User: The target is the CUB domain of human Signal peptide, CUB and EGF-like domain-containing protein 3.

Target sequence: CGGELGEFTGYIESPNYPGNYPAGVECIWNINPPPKRKILIVVPEIFLPSEDECGDVLVMRKNSSPSSITTYETCQTYERPIAFTARSRKLWINFKTSEANSARGFQIPYVTY

Starting minibinder: ATLDTLRRELRDAYLYVSPAVATTILPALAEILPPLPPLRRRRRRRRIRRVLRRFVESIRRARRRNPRLTTTQLWRRLLRFIAEFVRRP

Modelled complex:
């Protein structure tokens, strides 16, 4: 799981989607749009197991630096679509799961424009 | 295109969007949907509407084959449909 995404459109997804993702994995994606393009991202829904512990986390930032501005972060199930535009040249996306519980996860499309 | 027009066209494709989501995607769609050479405003509006109608027809065909299309599958299809206009010369 993970990788470099340089096409005009695509998606990221948890391993095994729409089945349950495995415990104890870390996926890293980088969306690298062509110069001067923006990224529209839509999270249609996301299924994560625990509301209490925040063990499985999806984070989107401008880059891998912890000080980088976080565009989106969740460790809870959310069944209503959200959308945002990233204006950076890159979008770094990290999905890290705990050794416990799993869930269906996500499939998140994007388009550059 | 106005926010209400966008939300109505997407609802016709069985894709329900909140006002907050619409205000995020509307600027993106406005920049993407008319990728053609400059046209008069009226012609541009007709082209945008025609594109959205093609999307609606595409979804109706897909739902006949799979009546249980998920929200994720609908959004994937919308973004893929839009991306085809970004790539056209």
């Amino acid at each position: 799981c993970g990788g470099e995404l340089g096409e005009f459109t695509g998606y990221i997804e948890s391993p095994n989607y729409p089945g349950n993702y495995p415990a104890g994995v870390e996926c890293i994606w980088n969306i690298n749009p062509p110069p001067k393009r923006k990224i529209l991202i839509v999270v249609p829904e996301i299924f994560l197991p625990s509301e209490d512990e925040c063990g499985d986390v999806l984070v989107m930032r401008k880059n891998s630096s912890p000080s980088s501005i976080t565009t989106y972060e969740t460790c809870q199930t959310y069944e209503r679509p959200i959308a945002f535009t990233a204006r950076s040249r890159k979008l770094w996306i990290n999905f890290k799961t705990s050794e416990a519980n799993s869930a269906r996860g996500f499939q998140i499309p994007y388009v550059t424009y | 295109a106005t926010l209400d027009t966008l939300r109505r066209e997407l609802r016709d494709a069985y894709l329900y969007v909140s006002p907050a989501v619409a205000t995020t995607i509307l600027p993106a769609l406005a920049e993407i949907l008319p990728p053609l050479p400059p046209l008069r405003r009226r012609r541009r509006r007709r082209r945008i509407r025609r594109v959205l109608r093609r999307f609606v027809e595409s979804i109706r065909r897909a739902r006949r084959r799979n009546p249980r299309l998920t929200t994720t599958q609908l959004w994937r299809r919308l973004l893929r449909f839009i991306a085809e206009f970004v790539r056209r010369p």

Expert: All structures and binding effects here are inferred by computation rather than measured.

User: The first candidate carries I25Y, E31T and L79M. Binder I25 touches target L40, E31 pairs with target K38 and touches Y113, and L79 covers target V42 and P109 through V111. If built, would it beat the starting design, our reference?

Expert: Probably not; it would fall far short. No reliable bound structure emerges. Crowding by tyrosine or loss of the salt bridge may contribute.

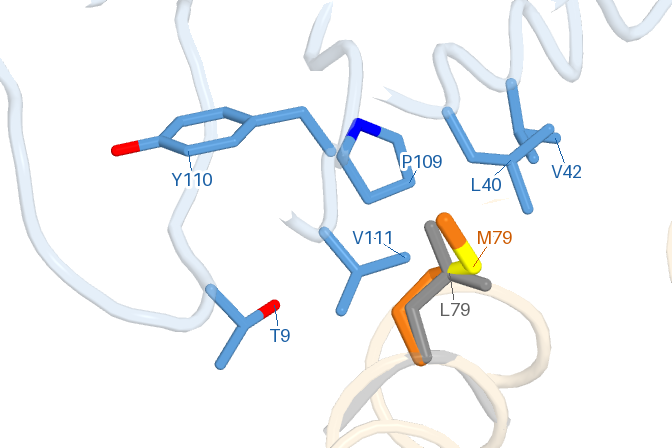
L79M near target V42, P109 and V111, with the old side chain gray, the new one orange and target residues blue. In every panel, a dashed line is a polar contact in that particular model; the text counts only contacts that most of the models share.

User: Binder W75 rests on target V42, P44 and P81, and binder A83 on target T9. Is the W75M, A83Y version a better binder?

Expert: No, it is predicted to be far poorer, with no dependable placement. Methionine may be a poor substitute for the broad tryptophan ring, and tyrosine may not fit beside T9.

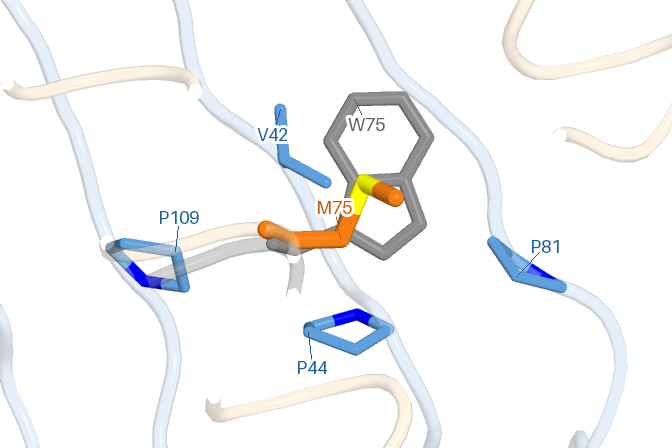
W75M beside target V42, P44, P81 and P109.

User: Binder I25 touches target L40, and binder A28 touches target Y113. What happens to binding with I25L and A28V?

Expert: It probably improves greatly, and this becomes the reference. L25 keeps L40, V28 reaches both L40 and Y113, and binder L79 now meets L40 too. Together, these modest nonpolar changes seem to tighten the packing around that target leucine.

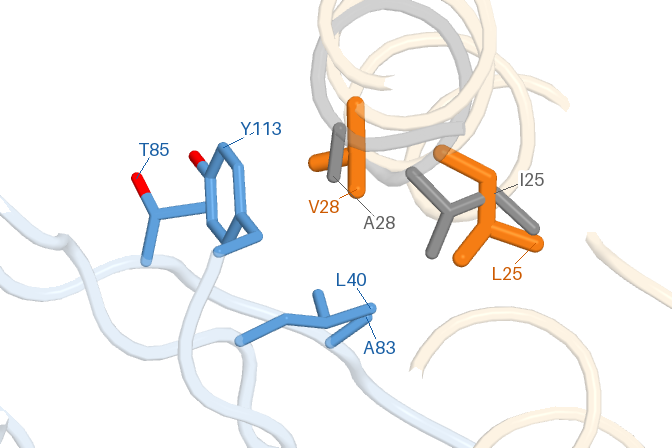
A28V and I25L near target L40 and Y113.

User: Binder L79 covers target L40, V42 and P109 through V111, and binder I82 touches V111; T2 and T71 lack steady contacts. Tell me what T2V, T71V, L79M and I82M do to affinity.

Expert: They raise predicted affinity and join the reference. M79 keeps the leucine's partners except Y110, M82 shifts to L40, and neither valine engages steadily. Flexible methionines may adapt well to these hydrophobic strands, though the credit cannot be divided.

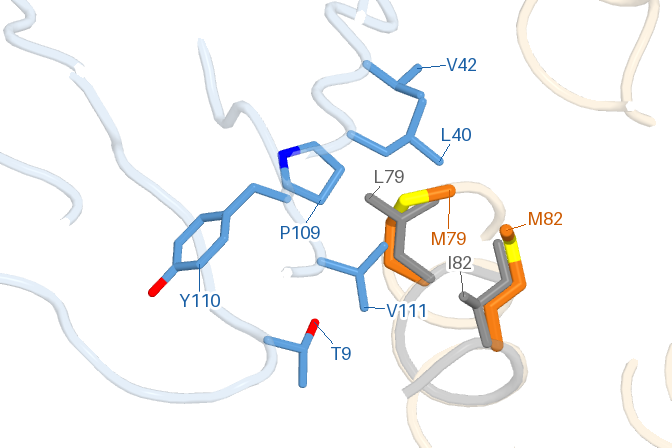
L79M and I82M near target L40, V42 and V111.

User: Binder T72 touches target P44 and Q107, beside W75 on target V42, P44 and P81. Is the effect of T72R with W75M positive, negative or null?

Expert: Strongly negative, in the prediction. R72 forms a salt bridge with target E45 and hydrogen bonds with Y17 and Q107, but M75 touches only V42 and P109. Binder L25 loses L40, and R76 loses target Y11 and its Q107 hydrogen bond. The new polar contacts apparently cannot offset the disturbed packing.

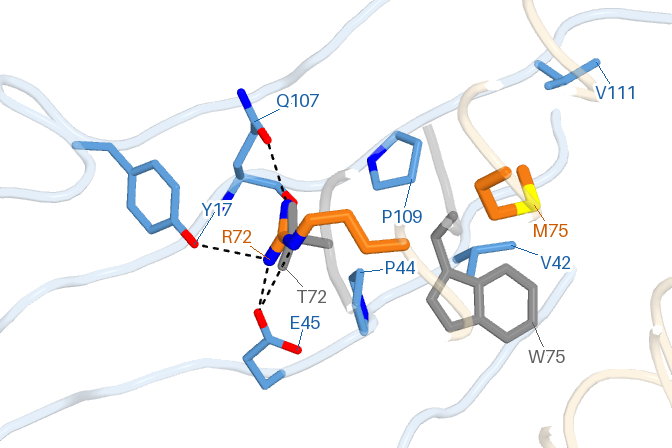
T72R and W75M near target Y17, V42, E45 and Q107.

User: Binder E31 engages target K38 and Y113, R87 grazes target F8, and R88 has no steady partner. Does the E31L, R87F, R88K candidate lose affinity?

Expert: Yes, a large loss is predicted, and its position on the target is uncertain. Leucine cannot pair with the charge of K38, which may be part of the cause.

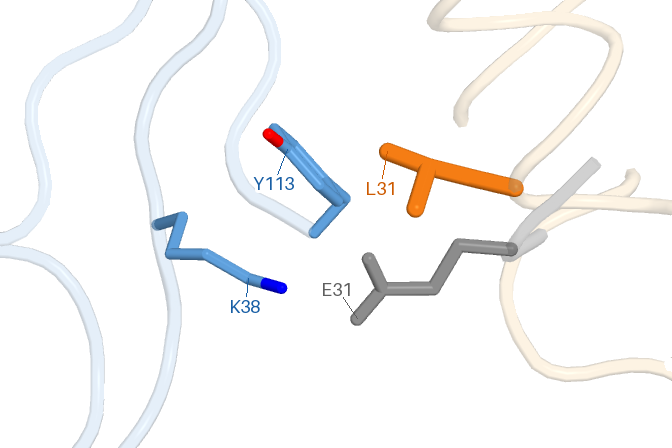
E31L overlaid on the earlier design's pose, beside target K38 and Y113.

User: Binder V86 touches target Y113, while L78 and F85 make no lasting target contact. Would a candidate with L78F, F85L and V86Q beat the reference?

Expert: Most likely, yes, and all three carry forward. Q86 keeps Y113 and hydrogen-bonds to target R37 and the T112 backbone. Binder M79 adds target I41 and Y110, while M82 moves from L40 to V111. Glutamine's longer reach and amide plausibly suit this polar edge, although F78 and L85, still without steady contacts, could help indirectly.

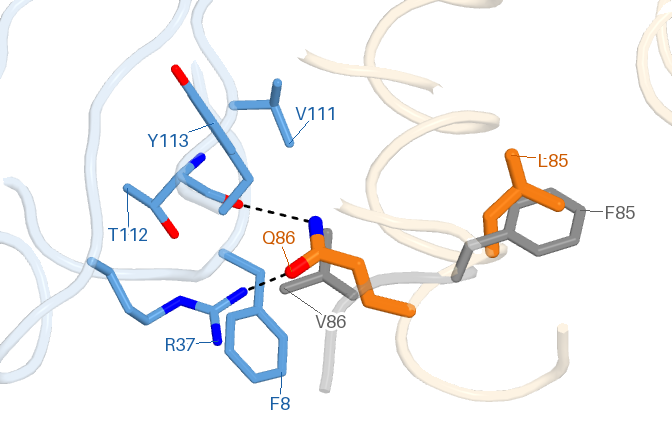
V86Q and F85L near target R37, T112 and Y113.

User: Binder V21 touches target I82, E31 pairs with target K38, and W75 and M79 meet around target V42. Is the V21R, E31L, W75F, M79F version better?

Expert: No, it is expected to bind far more poorly, and no clear complex emerges. Putting charge against I82, removing the salt bridge and reshaping the central packing could each hurt.

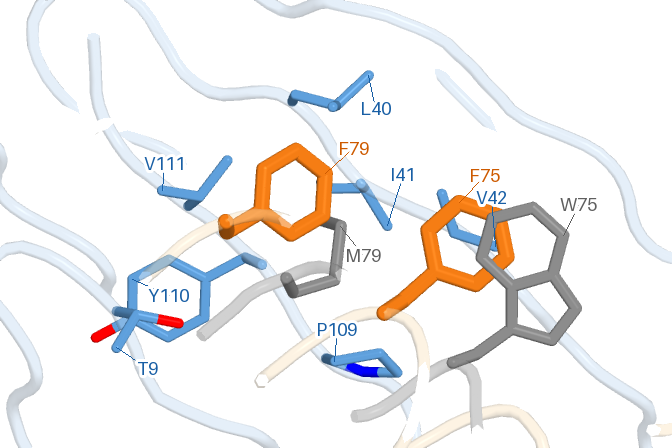
M79F and W75F overlaid on the earlier pose, near target L40, V42 and P109.

User: Binder A83 sits against target T9; L26 and R88 have no stable target contacts. What happens with L26I, A83E and R88I?

Expert: Binding probably deteriorates sharply. E83 adds a hydrogen bond to T9, and neither isoleucine engages. Binder V21 and T24 gain interactions with target A83, while V71 loses a contact with target E45. These shifts do not explain so large a drop.

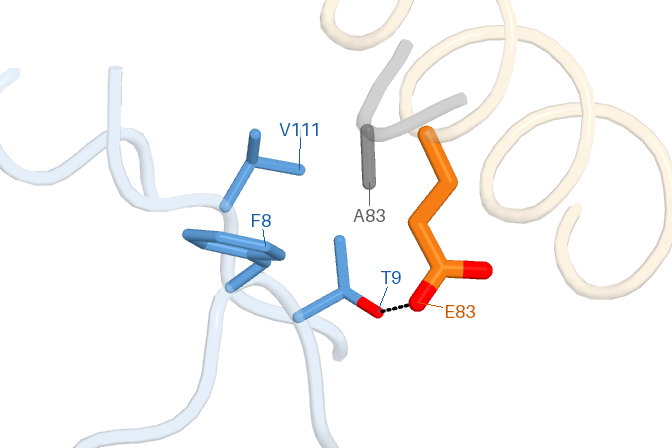
A83E beside target F8, T9 and V111.

User: Binder T24 touches target A83 and F84, R76 engages target Y11, Q107 and P109, and M82 touches target V111. What do T24S, R76E and M82K do to affinity?

Expert: They lower predicted affinity steeply, leaving the binding arrangement unresolved. Glutamate probably cannot reproduce arginine's reach and hydrogen bonding, and lysine brings charge to a nonpolar contact.

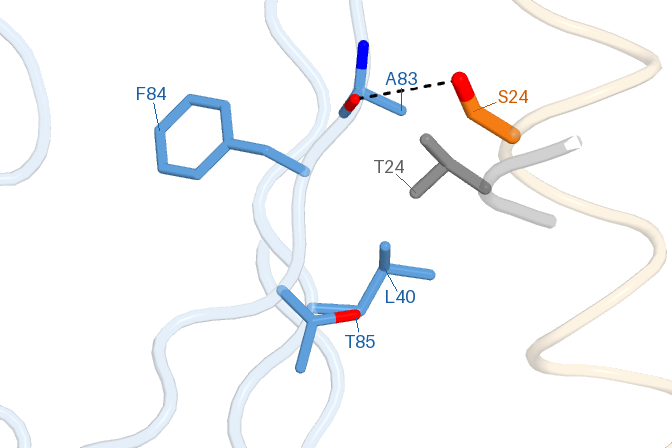
T24S near target A83, F84 and T85.

User: Binder T24 lies against target A83 and F84. Binder V28, E31 and I32 surround target Y113, with V28 also on L40 and E31 on K38. Is the effect of T24V, V28L, E31Y and I32E positive, negative or null?

Expert: The computed effect is strongly negative, with no trustworthy structure. Added bulk and rearranged charges may spoil the second helix's fit around Y113.

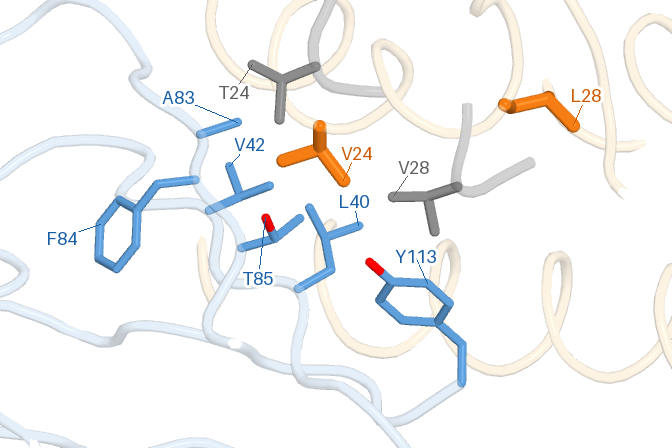
T24V and V28L overlaid on the earlier pose, near target L40, F84 and Y113.

User: Binder L25 touches target L40, R80 brushes target T9, and Q86 engages target R37, T112 and Y113. Does the L25E, R80M, Q86R candidate lose affinity?

Expert: Yes, it is predicted to lose a great deal. Its contacts cannot be assigned, but E25 would likely bury a charge against L40, and R86 could repel R37.

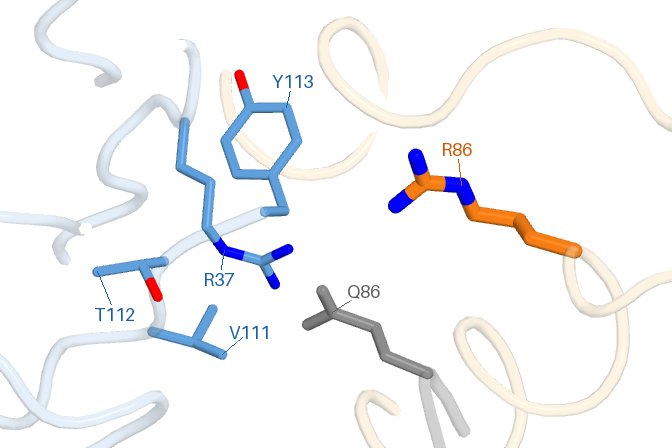
Q86R overlaid on the earlier pose, beside target R37, T112 and Y113.

User: Binder E31 pairs with target K38, M79 spans the strands around target V42 and V111, and Q86 bonds to target R37 and T112. Binder R45 has no steady partner. Would E31D, R45T, M79Q and Q86L beat the reference?

Expert: Probably not; the candidate would fall far short, and it finds no convincing placement. It puts an amide on a hydrophobic patch, removes one from the polar edge and shortens the acid facing K38, all plausible costs.

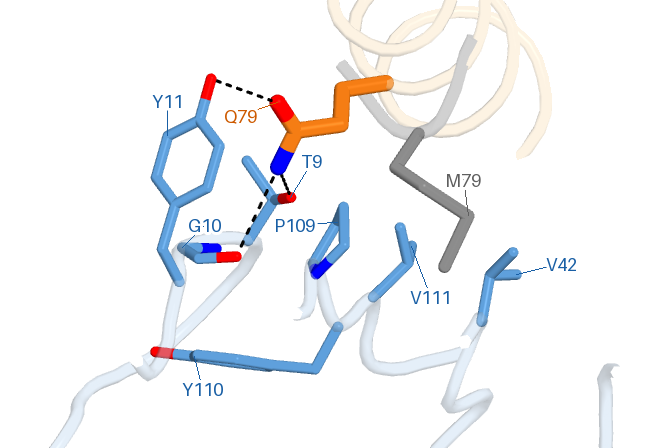
M79Q near target V42, P109 and V111.

User: With binder W75 on target V42, P44 and P81, and binder A83 on target T9, does combining W75M and A83E make a better binder?

Expert: No, a far poorer one is predicted. E83 hydrogen-bonds to T9, while M75 trades P44 and P81 for P109. Binder V21 gains contacts, but L25, V71 and T72 lose target L40, E45 and P44 respectively. The binder may settle less snugly without the ring, though either mutation could be responsible.

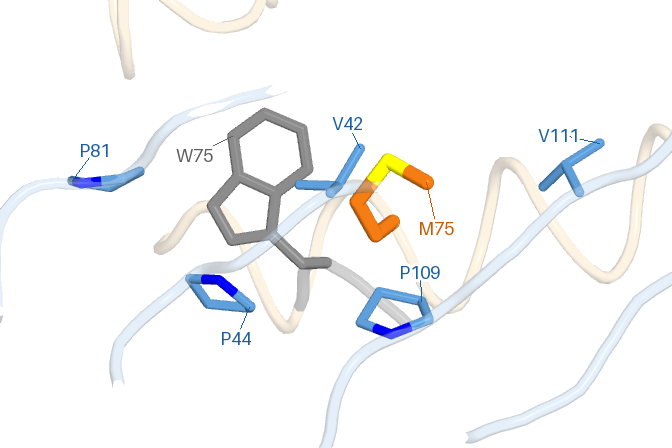
W75M among target V42, P44, P81 and P109.

User: Binder L25 touches target L40, I32 touches target Y113, and M79 covers target L40 through V42 and P109 through V111. What happens with L25F, I32F and M79I?

Expert: Binding probably deteriorates severely, and the complex is poorly defined. All three positions stay hydrophobic, suggesting that shape matters: rigid rings and a branched isoleucine may not fit the same spaces.

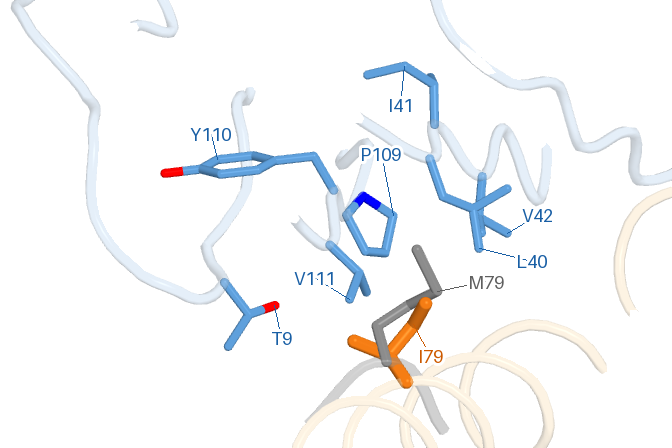
M79I near target L40, V42, P109 and V111.

User: Binder T24 touches target A83 and F84, M79 covers those same strands, and R87 skims target F8. Tell me what T24S, M79Y and R87Q do to affinity.

Expert: They lower modelled affinity greatly. Y79 keeps methionine's partners and hydrogen-bonds to the target V42 backbone, Q87 settles against F8, and S24 bonds to the target A83 backbone but loses F84. That lost packing or tyrosine's bulk might matter, but the contacts offer no clear explanation.

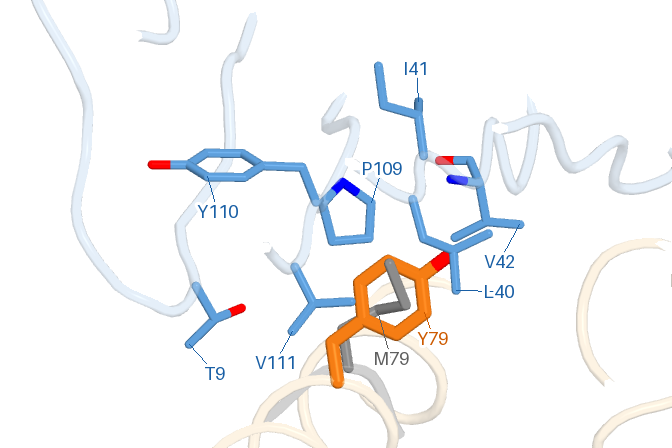
M79Y beside target I41, V42 and Y110.

User: Binder S18, in a loop, has no steady partner, while W75 rests on target V42, P44 and P81. Is the effect of S18P with W75M positive, negative or null?

Expert: It is predicted to be strongly negative. Binder P18 and V21 reach P81, and V71 reaches P44, but M75 retains only V42, and M79 loses target I41. Scattered replacement contacts seem unable to stand in for one broad ring.

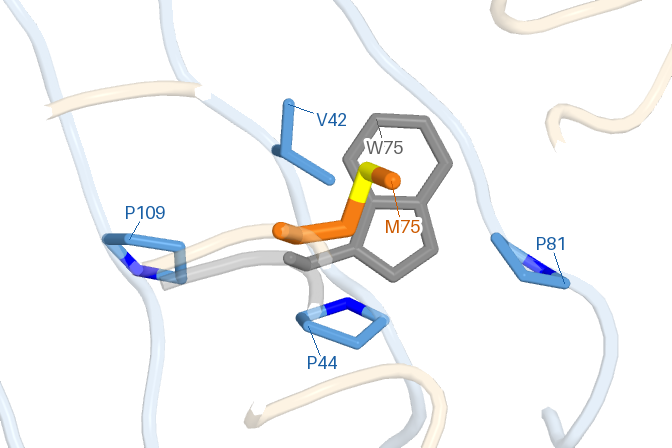
W75M near target V42, P44 and P81.

User: Binder Y16 grazes target P81, V28 touches target L40 and Y113, and Q86 engages target R37, T112 and Y113. Does the Y16K, V28E, Q86E candidate lose affinity?

Expert: Yes, a large loss is expected, with no reliable bound arrangement. E28 would likely press a charge against L40. E86 might attract R37, but it lacks glutamine's hydrogen-bond donor.

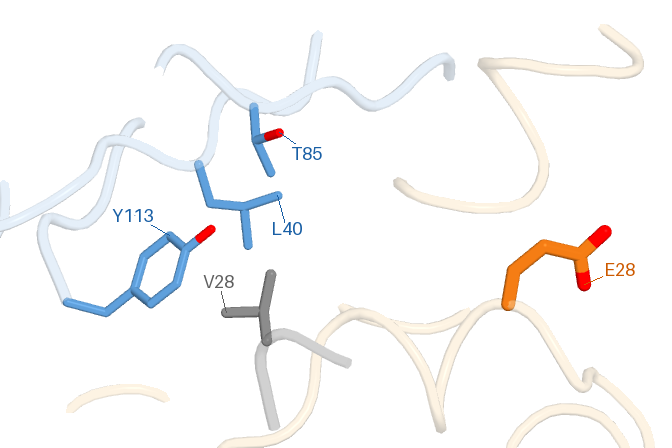
V28E overlaid on the earlier pose, near target L40, T85 and Y113.

User: Which design comes out best overall?

Expert: The one combining T2V, I25L, A28V, T71V, L78F, L79M, I82M, F85L and V86Q. It is predicted to bind far better than the start, with a confidently modelled interface.

Final sequence: AVLDTLRRELRDAYLYVSPAVATTLLPVLAEILPPLPPLRRRRRRRRIRRVLRRFVESIRRARRRNPRLTVTQLWRRFMRFMAELQRRP

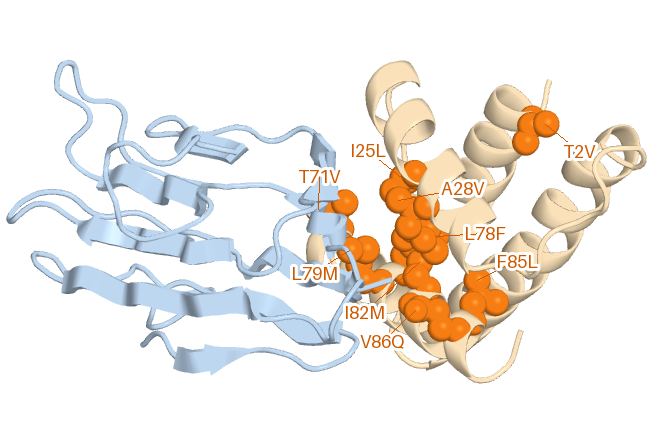
The whole final complex, with the target pale blue, the binder pale orange and side chains that differ from the start as orange spheres.

User: What does this target want from a binder?

Expert: The predictions favor closely fitted hydrophobic packing from two helices. On the binder's second helix, that means medium aliphatic side chains: V21 against target I82, and L25, V28 and I32 around target L40 and Y113. On the fourth, it means broad W75 over target V42, P44 and P81, flexible M79 across the strands, and M82 on target V111.

Around that core, they favor binder E31 paired with target K38, R76 bonded to target Q107, and Q86 bonded to target R37 and T112. Binder T24 stays against target F84, and small A83 against target T9.

Because the mutations come in groups, individual preferences remain inferences. Still, the predictions argue against charges on the hydrophobic patch, aromatic rings at binder positions 25 and 79, a smaller residue at 75, a larger one at 83, and giving up the glutamate at 31.